The starting design was a 113-residue nanobody modelled against a HicB family antitoxin, from a type II toxin-antitoxin system of a Chloroflexota bacterium.

Target: MSEQFDHYSVVIQWSVPDNVYIARVPELPGCETHGSTYEEAIQRIQEVIELWIDASKEWGKPIAAPRVLLAS

Starting nanobody: DVQLQASGGGSVQAGGSLRLSCVASQNISHVNVDGWYRQVPGSQRERVALIMWIEPMYAGSVEGRFTISRDNAKNSIYLQMNNLKPEDSAVYYCRAGESYRYWGQGTQVTVSS

Predicted complex (target, then binder):
């Protein structure tokens, strides 16, 4: 597993129409999931990132690097 | 415990269309990731399309011809397959949940030239 696929950003927002938390990864278009709690959404998005990356490798699609904080 | 039922397969001529459906047999409120895969005998199962929430992703060989969609109220995902080609012939499977690794029973798609 490449280190460049660690440290992705995760944004969690409540979805009123779906009545769940939505977790998504801004760097990776379409990489998202849902959960009934923050904890569930965080756990699930980590597994979903792995799937997104595996699918992208299988299909030869580009994978953006994580956007990390570089300076204080 | 959780069963996935894929349906909608069949035989068509090249250029034709089919719509596959996948319905979960039980309450799967915690299952999140869905996708369609296919397998030709003697080959590994390959990813065809994914939908994780609302954004679809496709294998290059089907992009522009296949459309995946989800109806969360019905615990269902669909695969609309247009402009089918003989190389699309395979058993198609749906999958739910990255953590549960459930595979539905497949539905045969056969495209004759």
């Amino acid at each position: 597993m490449s280190e460049q696929f660690d440290h992705y950003s995760v944004v969690i927002q409540w979805s009123v129409p779906d009545n769940v938390y939505i977790a998504r990864v801004p760097e990776l278009p379409g990489c998202e999931t849902h959960g009934s709690t923050y904890e569930e959404a965080i756990q699930r998005i980590q597994e979903v990132i792995e799937l997104w990356i595996d699918a992208s490798k299988e299909w030869g699609k580009p994978i953006a690097a994580p956007r990390v904080l570089l300076a204080s | 415990d959780v069963q996935l039922q894929a349906s909608g397969g069949g035989s068509v001529q090249a250029g034709g269309s089919l719509r596959l459906s996948c319905v979960a047999s039980q309450n799967i409120s915690h299952v999140n990731v869905d996708g369609w895969y296919r397998q030709v005998p003697g080959s590994q199962r390959e990813r065809v399309a994914l939908i994780m929430w609302i954004e679809p992703m496709y294998a290059g060989s089907v992009e522009g011809r296949f459309t995946i969609s989800r109806d969360n109220a019905k615990n269902s995902i669909y695969l609309q397959m247009n402009n089918l080609k003989p190389e699309d012939s395979a058993v198609y499977y749906c999958r739910a949940g990255e953590s549960y690794r459930y595979w539905g029973q497949g539905t045969q798609v056969t495209v004759s030239s």

Residues are numbered sequentially along each chain, without an antibody numbering scheme. All structures and outcomes here were computed, with predicted complexes scored at their interface, and nothing was measured.

The nanobody's CDR2 lay across the target's helical residues Val48, Leu51, Trp52 and Trp59 and reached its strands around Ile22, Glu32 and His34. CDR1 met target Thr33, Arg44 and Leu51, while CDR3 approached target Glu47. From the framework, Arg47 and Glu63 formed salt bridges with target Glu58 and Lys61, respectively.

Each trial altered the nanobody and was compared with the reference, the best design up to that point.

## Trial 1: Positions 57 and 58

Met57→Leu and Tyr58→Asp changed CDR2, where the methionine had rested on target Trp52 and Trp59 and the tyrosine's backbone had hydrogen-bonded to target Lys61. Predicted affinity fell. Asp58 kept that bond and added a salt bridge, but Leu57 lost Trp52, and binder Arg47 lost contacts with target Asp54 and Glu58. The lost packing may have outweighed the new charge pair.

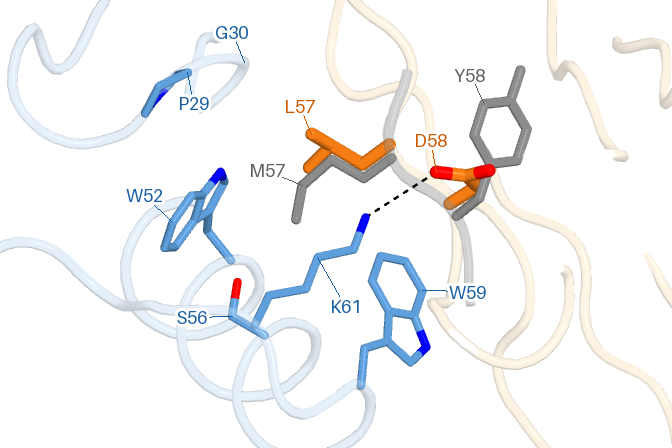
Met57→Leu and Tyr58→Asp near target Trp52, Trp59 and Lys61, with old side chains gray, new ones orange and target residues blue. The close-ups each come from a single predicted structure, whose polar contacts are dashed; the description keeps to bonds found in a majority of the models.

## Trial 2: Positions 32 and 98

Asn32→Ser altered a CDR1 residue that hydrogen-bonded to target Thr33 and touched target Arg44. In CDR3, Glu98→Tyr removed a negative charge near target Glu47. The score hardly moved. Ser32 lost the hydrogen bond, Tyr98 only grazed Glu47, and binder Glu55 now lay near the like-charged target Glu32. Any relief from repulsion was perhaps offset.

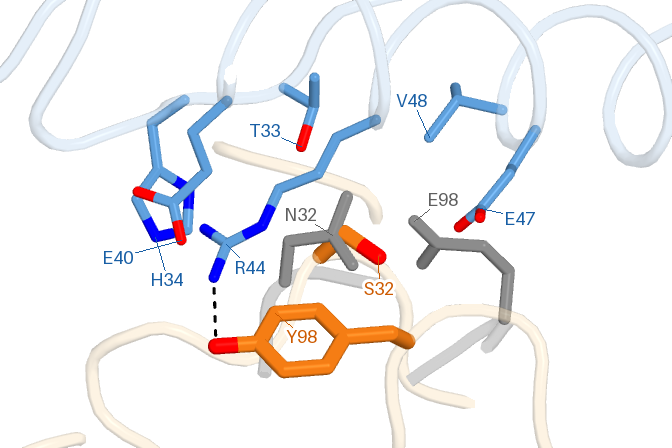
Asn32→Ser and Glu98→Tyr beside target Thr33, Arg44 and Glu47.

## Trial 3: Position 50

Leu50→Ser exchanged a CDR2 side chain that lay against target Trp59. The variant was inferior by the score. Serine found no lasting contact and the nanobody shifted: its Trp53 reached target Trp52, Ala55 and Trp59, while CDR1 lost contacts with target Arg44 and Leu51. Leucine's nonpolar bulk probably helped fix the orientation.

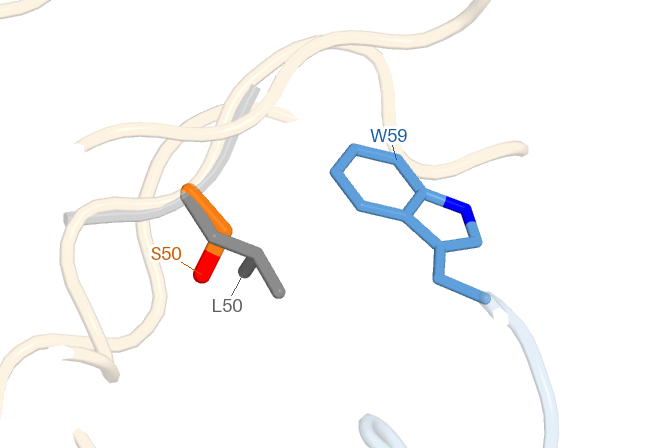
Leu50→Ser near target Trp59, with the old binder laid onto the new pose.

## Trial 4: Positions 29 and 59

Ser29→Pro came with Ala59→Val. The CDR1 serine had brushed target His34 and Arg44, and the CDR2 alanine had touched target Trp59. Predicted affinity held steady. Pro29 had no consistent partner and Val59 still met Trp59, suggesting that this edge had room for a larger side chain without rewarding it.

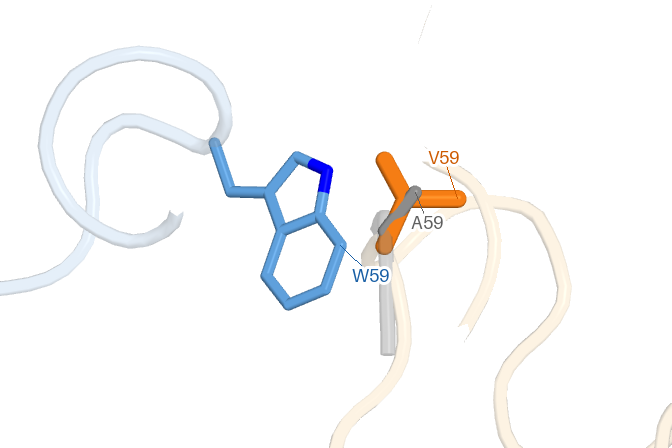
Ala59→Val beside target Trp59.

## Trial 5: Positions 50 and 52

Leu50→Pro and Met52→Tyr replaced the CDR2 residues contacting target Trp59 and the target's Val48, Leu51 and Trp52 patch, respectively. Predicted affinity fell sharply, and the nanobody could not be placed reliably. Proline may have distorted the backbone, or tyrosine's hydroxyl may have suited the nonpolar patch poorly; the pair left both possibilities open.

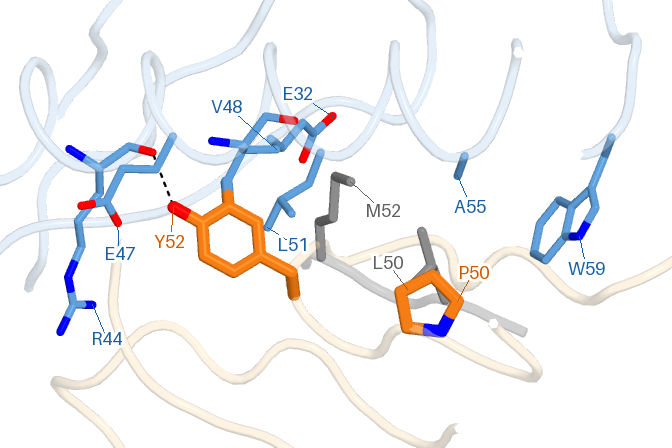
Leu50→Pro and Met52→Tyr with target Val48, Leu51 and Trp59.

## Trial 6: Positions 59 and 98

Ala59→Ile enlarged a residue touching target Trp59, and Glu98→Arg reversed the charge near target Glu47. The result scored level with the reference. Ile59 stayed on Trp59, while Arg98 formed a salt bridge with target Glu50, a backbone hydrogen bond with Glu47 and a contact with target Leu51. Binder Val33 and Arg47 lost contacts, possibly cancelling those gains.

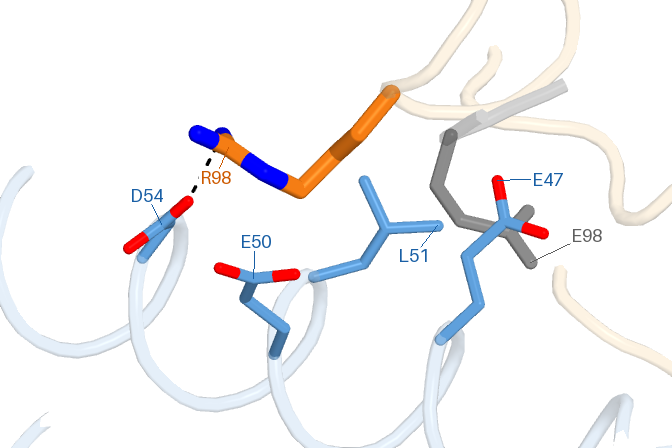
Edit Glu98→Arg near target Glu47, Glu50 and Leu51, with the old binder laid onto the new pose.

## Trial 7: Positions 50 and 59

Leu50→Lys and Ala59→Tyr changed two residues that both leaned on target Trp59. This design was far inferior by the score, and its placement was uncertain. Burying lysine's charge would be costly, and tyrosine might have crowded the tryptophan, but neither was tested alone.

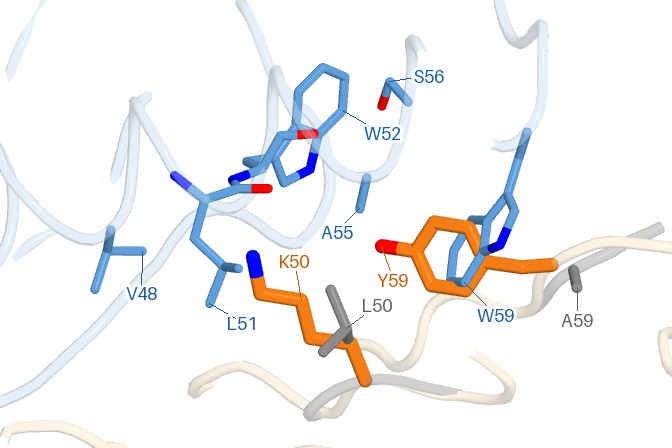
Leu50→Lys and Ala59→Tyr near target Leu51 and Trp59, with the variant laid onto the earlier design's pose.

## Trial 8: Position 29

Ser29→Asp put a charge where serine had lightly touched target His34 and Arg44. Predicted affinity was essentially unchanged. Aspartate only skimmed His34 and formed no salt bridge with Arg44, so it was probably too peripheral to matter.

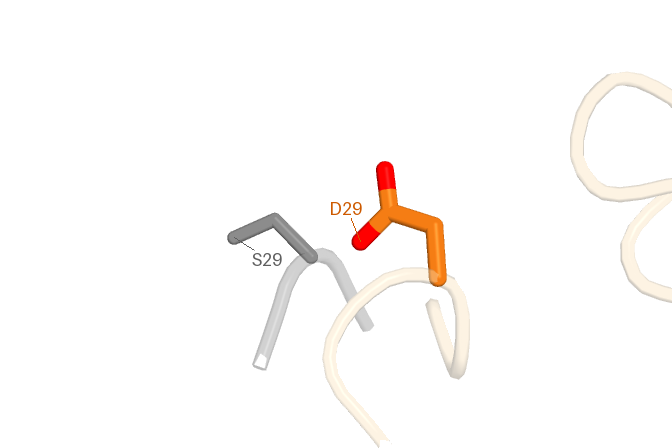
Ser29→Asp, with no target residue close enough to be drawn.

## Trial 9: Positions 50 and 55

Leu50→Ser was paired with Glu55→Gly in CDR2, where the old residues had contacted target Trp59 and Gly30, respectively. A steep fall in predicted affinity followed, and no dependable pose emerged. Ser50 alone had done less harm, so glycine's flexibility may have further loosened a weakened loop.

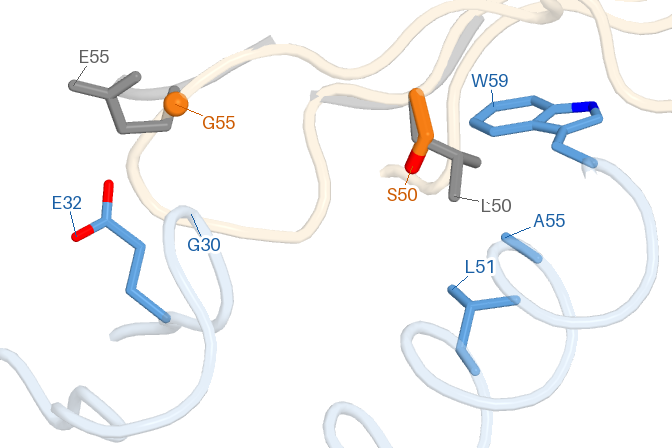
Leu50→Ser and Glu55→Gly near target Gly30, Glu32 and Trp59, with the variant laid onto the earlier design's pose.

## Trial 10: Position 55

Glu55→Ala shortened the side chain resting on target Gly30. Predicted affinity rose, and this variant became the reference. Ala55 kept the Gly30 contact and gained a backbone hydrogen bond to target Glu32, although binder Arg47 lost some packing. Alanine likely helped by removing a negative charge near Glu32 without making the backbone as flexible as glycine would. Later trials carried it forward.

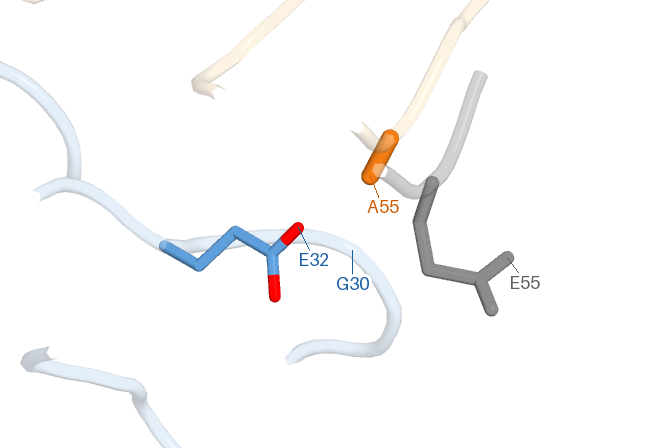
Glu55→Ala beside target Gly30 and Glu32.

## Trial 11: Position 50

Leu50→Gly removed a side chain that, in the new reference, touched both target Leu51 and Trp59. The variant proved far inferior by the score, with no trustworthy placement. This single replacement pointed to Leu50 as an anchor, whose loss presumably left a cavity and a looser backbone.

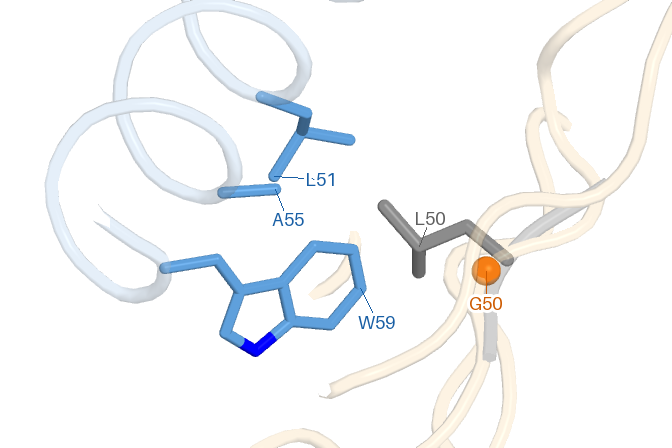
Leu50→Gly near target Leu51, Ala55 and Trp59.

## Trial 12: Positions 29 and 58

Ser29→Ala and Tyr58→Trp changed residues whose backbones hydrogen-bonded to target His34 and Lys61, respectively, the former bond being new in this reference. Predicted affinity fell a long way. Ala29 lost its bond and Trp58 kept its own. Binder Met52 parted from target Leu51, while binder Ile54 gained a backbone bond to target Glu32. These modest changes did not explain so large a fall.

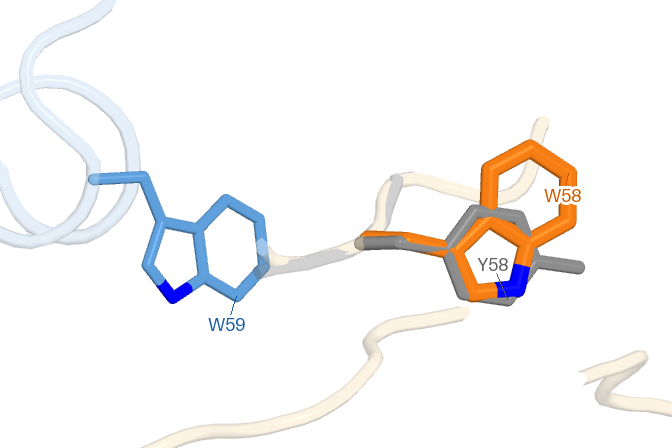
Tyr58→Trp near target Trp59.

## Trial 13: Positions 52 and 57

Met52→Ala and Met57→Gln replaced both CDR2 methionines, the first lying on target Val48, Leu51 and Trp52, the second on target Trp52 and Trp59. By the score, the pair was inferior. Gln57 still met both tryptophans, but Ala52 made only glancing contacts, and binder Ser29 lost its bond to target His34. Leaving the nonpolar patch unfilled was the likelier cause.

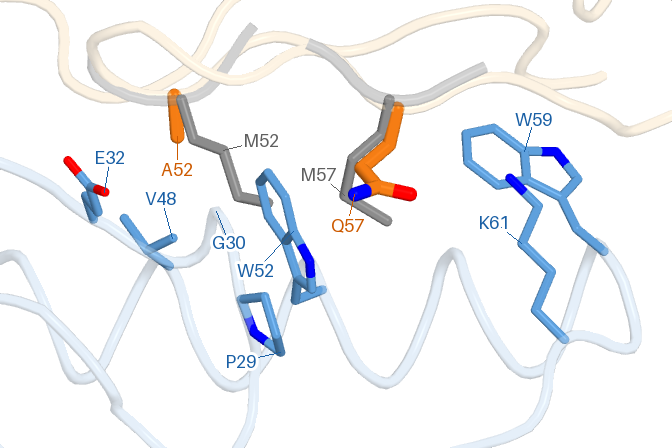
Met52→Ala and Met57→Gln with target Val48, Trp52 and Trp59.

## Trial 14: Position 99

Ser99→Arg lengthened a CDR3 residue that had no regular target partner in the reference. Predicted affinity stayed about the same. Arg99 formed a salt bridge with target Glu47, but an exposed charge pair often barely repays the cost of displacing water and ordering a long side chain, as may have happened here.

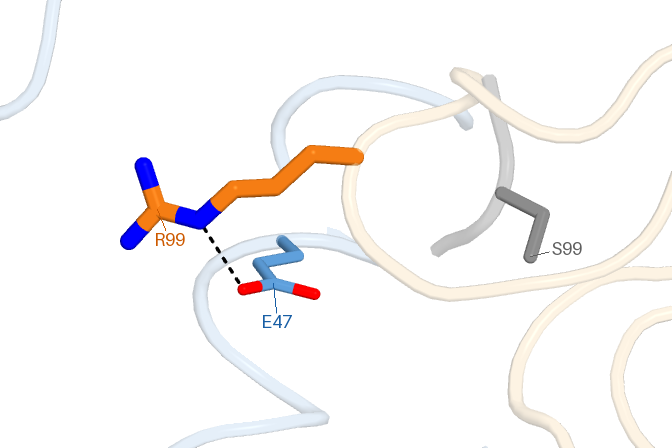
Ser99→Arg beside target Glu47, with the old binder laid onto the new pose.

## Trial 15: Positions 54 and 57

Ile54→Thr accompanied Met57→Gln in CDR2. The isoleucine had grazed target Glu32, and the methionine had lain against target Trp52 and Trp59. The score showed no real difference. Thr54 remained marginal, while Gln57 touched Trp59 and hydrogen-bonded to Trp52 and the backbone of target Gly30, apparently trading nonpolar contact for polar bonds of similar worth.

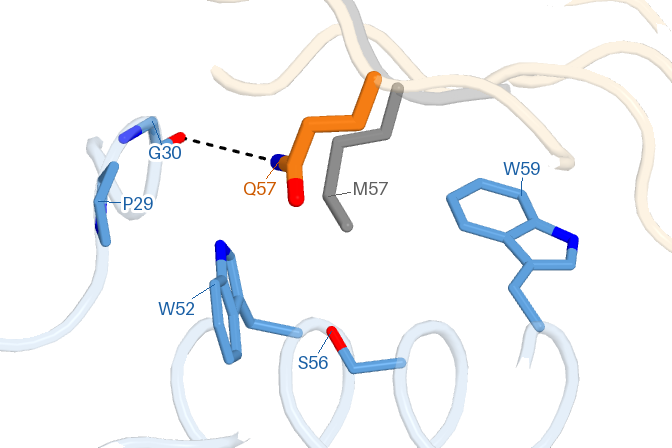
Met57→Gln among target Gly30, Trp52 and Trp59.

## Trial 16: Positions 31 and 53

Val31→Glu changed a CDR1 residue at the fringe of target His34 and Arg44. Trp53→His shrank a CDR2 ring spanning target Asp18, Val20, Ile22, Glu32 and His34. Predicted affinity neither rose nor fell appreciably. Glu31 only brushed Arg44. His53 lost Asp18 and Val20 but hydrogen-bonded to His34, which may have compensated for its smaller surface.

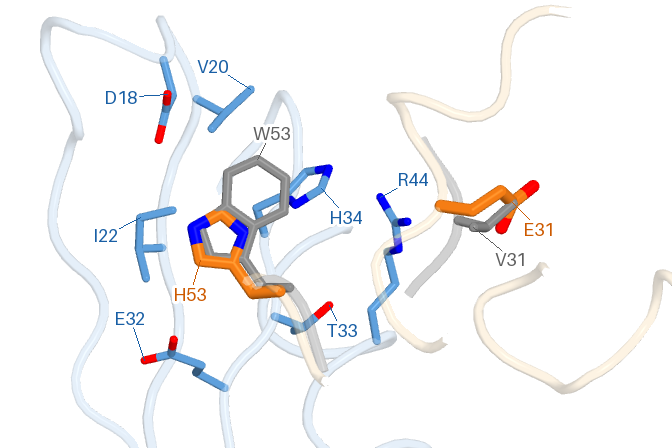
Val31→Glu and Trp53→His with target Ile22, Glu32, His34 and Arg44.

## Trial 17: Position 57

Met57→Gln was tried alone, at the contact with target Trp52 and Trp59. It matched the reference by the score. Glutamine packed against both rings and again hydrogen-bonded to Trp52 and the target's Gly30 backbone, so a long, flexible side chain seemed sufficient. This also implicated Ala52 in the fall in trial 13.

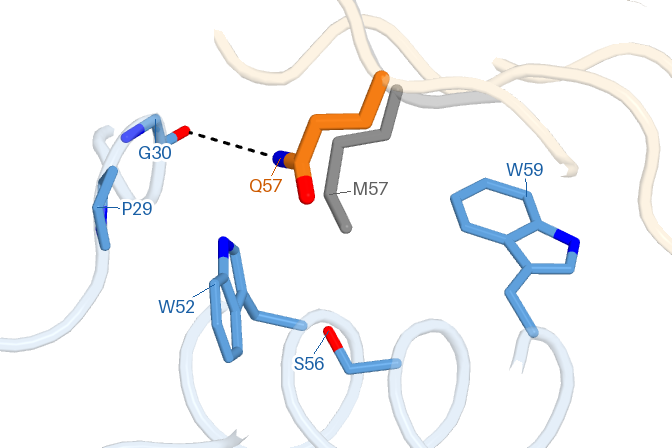
Met57→Gln beside target Gly30, Trp52 and Trp59.

## Trial 18: Positions 50 and 58

Leu50→Asp and Tyr58→Asp introduced acids at the contact with target Leu51 and Trp59 and at the backbone bond to target Lys61. Predicted affinity fell heavily, leaving the pose unresolved. Asp58 had allowed a defined pose in trial 1, so a charge at the nonpolar position 50 was the stronger suspect.

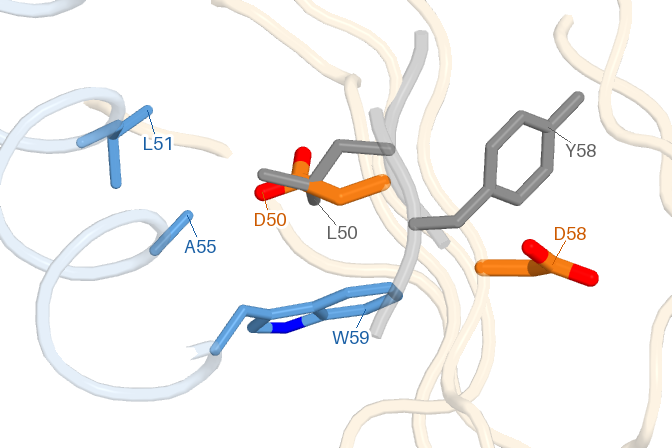
Leu50→Asp and Tyr58→Asp with target Leu51, Ala55 and Trp59.

## Trial 19: Positions 29 and 52

Ser29→Thr and Met52→Phe altered the residue whose backbone bonded to target His34 and the one covering target Val48, Leu51 and Trp52. The variant was superior by the score and became the reference. Both positions kept their partners. Binder Ile28 and Val31 added backbone hydrogen bonds to His34, and Met57 reached target Ala55, though Arg47 lost some contacts. Phenylalanine may have filled the patch more snugly, and threonine may have steadied CDR1, but their contributions were not separated.

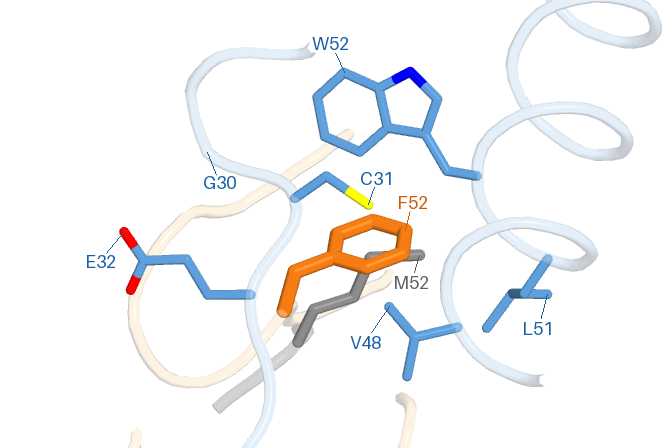
Met52→Phe against target Val48, Leu51 and Trp52.

## The final design

The best design combined Ser29→Thr, Met52→Phe and Glu55→Ala. Its predicted affinity was far above that of the start, and its interface was modelled with confidence.

Final nanobody: DVQLQASGGGSVQAGGSLRLSCVASQNITHVNVDGWYRQVPGSQRERVALIFWIAPMYAGSVEGRFTISRDNAKNSIYLQMNNLKPEDSAVYYCRAGESYRYWGQGTQVTVSS

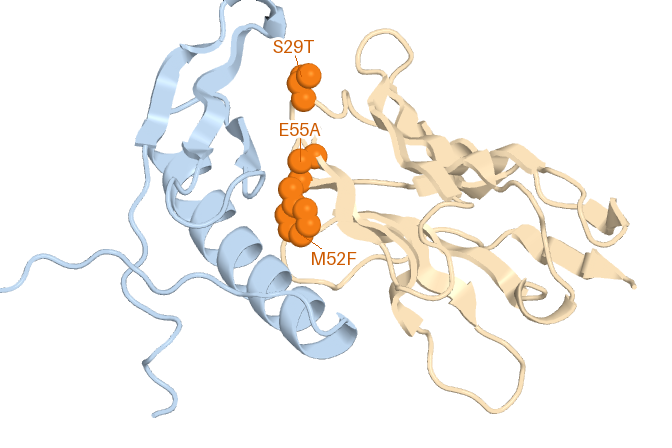
The whole final complex, with the target pale blue, the binder pale orange and side chains differing from the start as orange spheres.

## What the target wants

The predictions favored nonpolar coverage of the target's Val48, Leu51, Trp52 and Trp59. On the binder, that meant leucine at 50, a large hydrophobic residue such as phenylalanine or methionine at 52, and a long methionine or glutamine at 57. Alanine was favored at 55, near target Gly30 and Glu32. Trp53 covered the target's strands, although a variant with histidine scored similarly, and position 59 tolerated alanine, valine or isoleucine.

Around this core, the best model had CDR1 backbone hydrogen bonds to target His34 and Arg44, and salt bridges from binder Arg47, Glu63 and Glu98 to target Glu58, Lys61 and Arg44, respectively. Additional salt bridges at the rim brought no net predicted gain.

The predictions argued most strongly against replacing binder Leu50 with small, polar or charged residues. They also disfavored shrinking position 52 or keeping an acid at 55. Tyr58 was safest left alone, since every variant that changed it scored lower, though always alongside another replacement.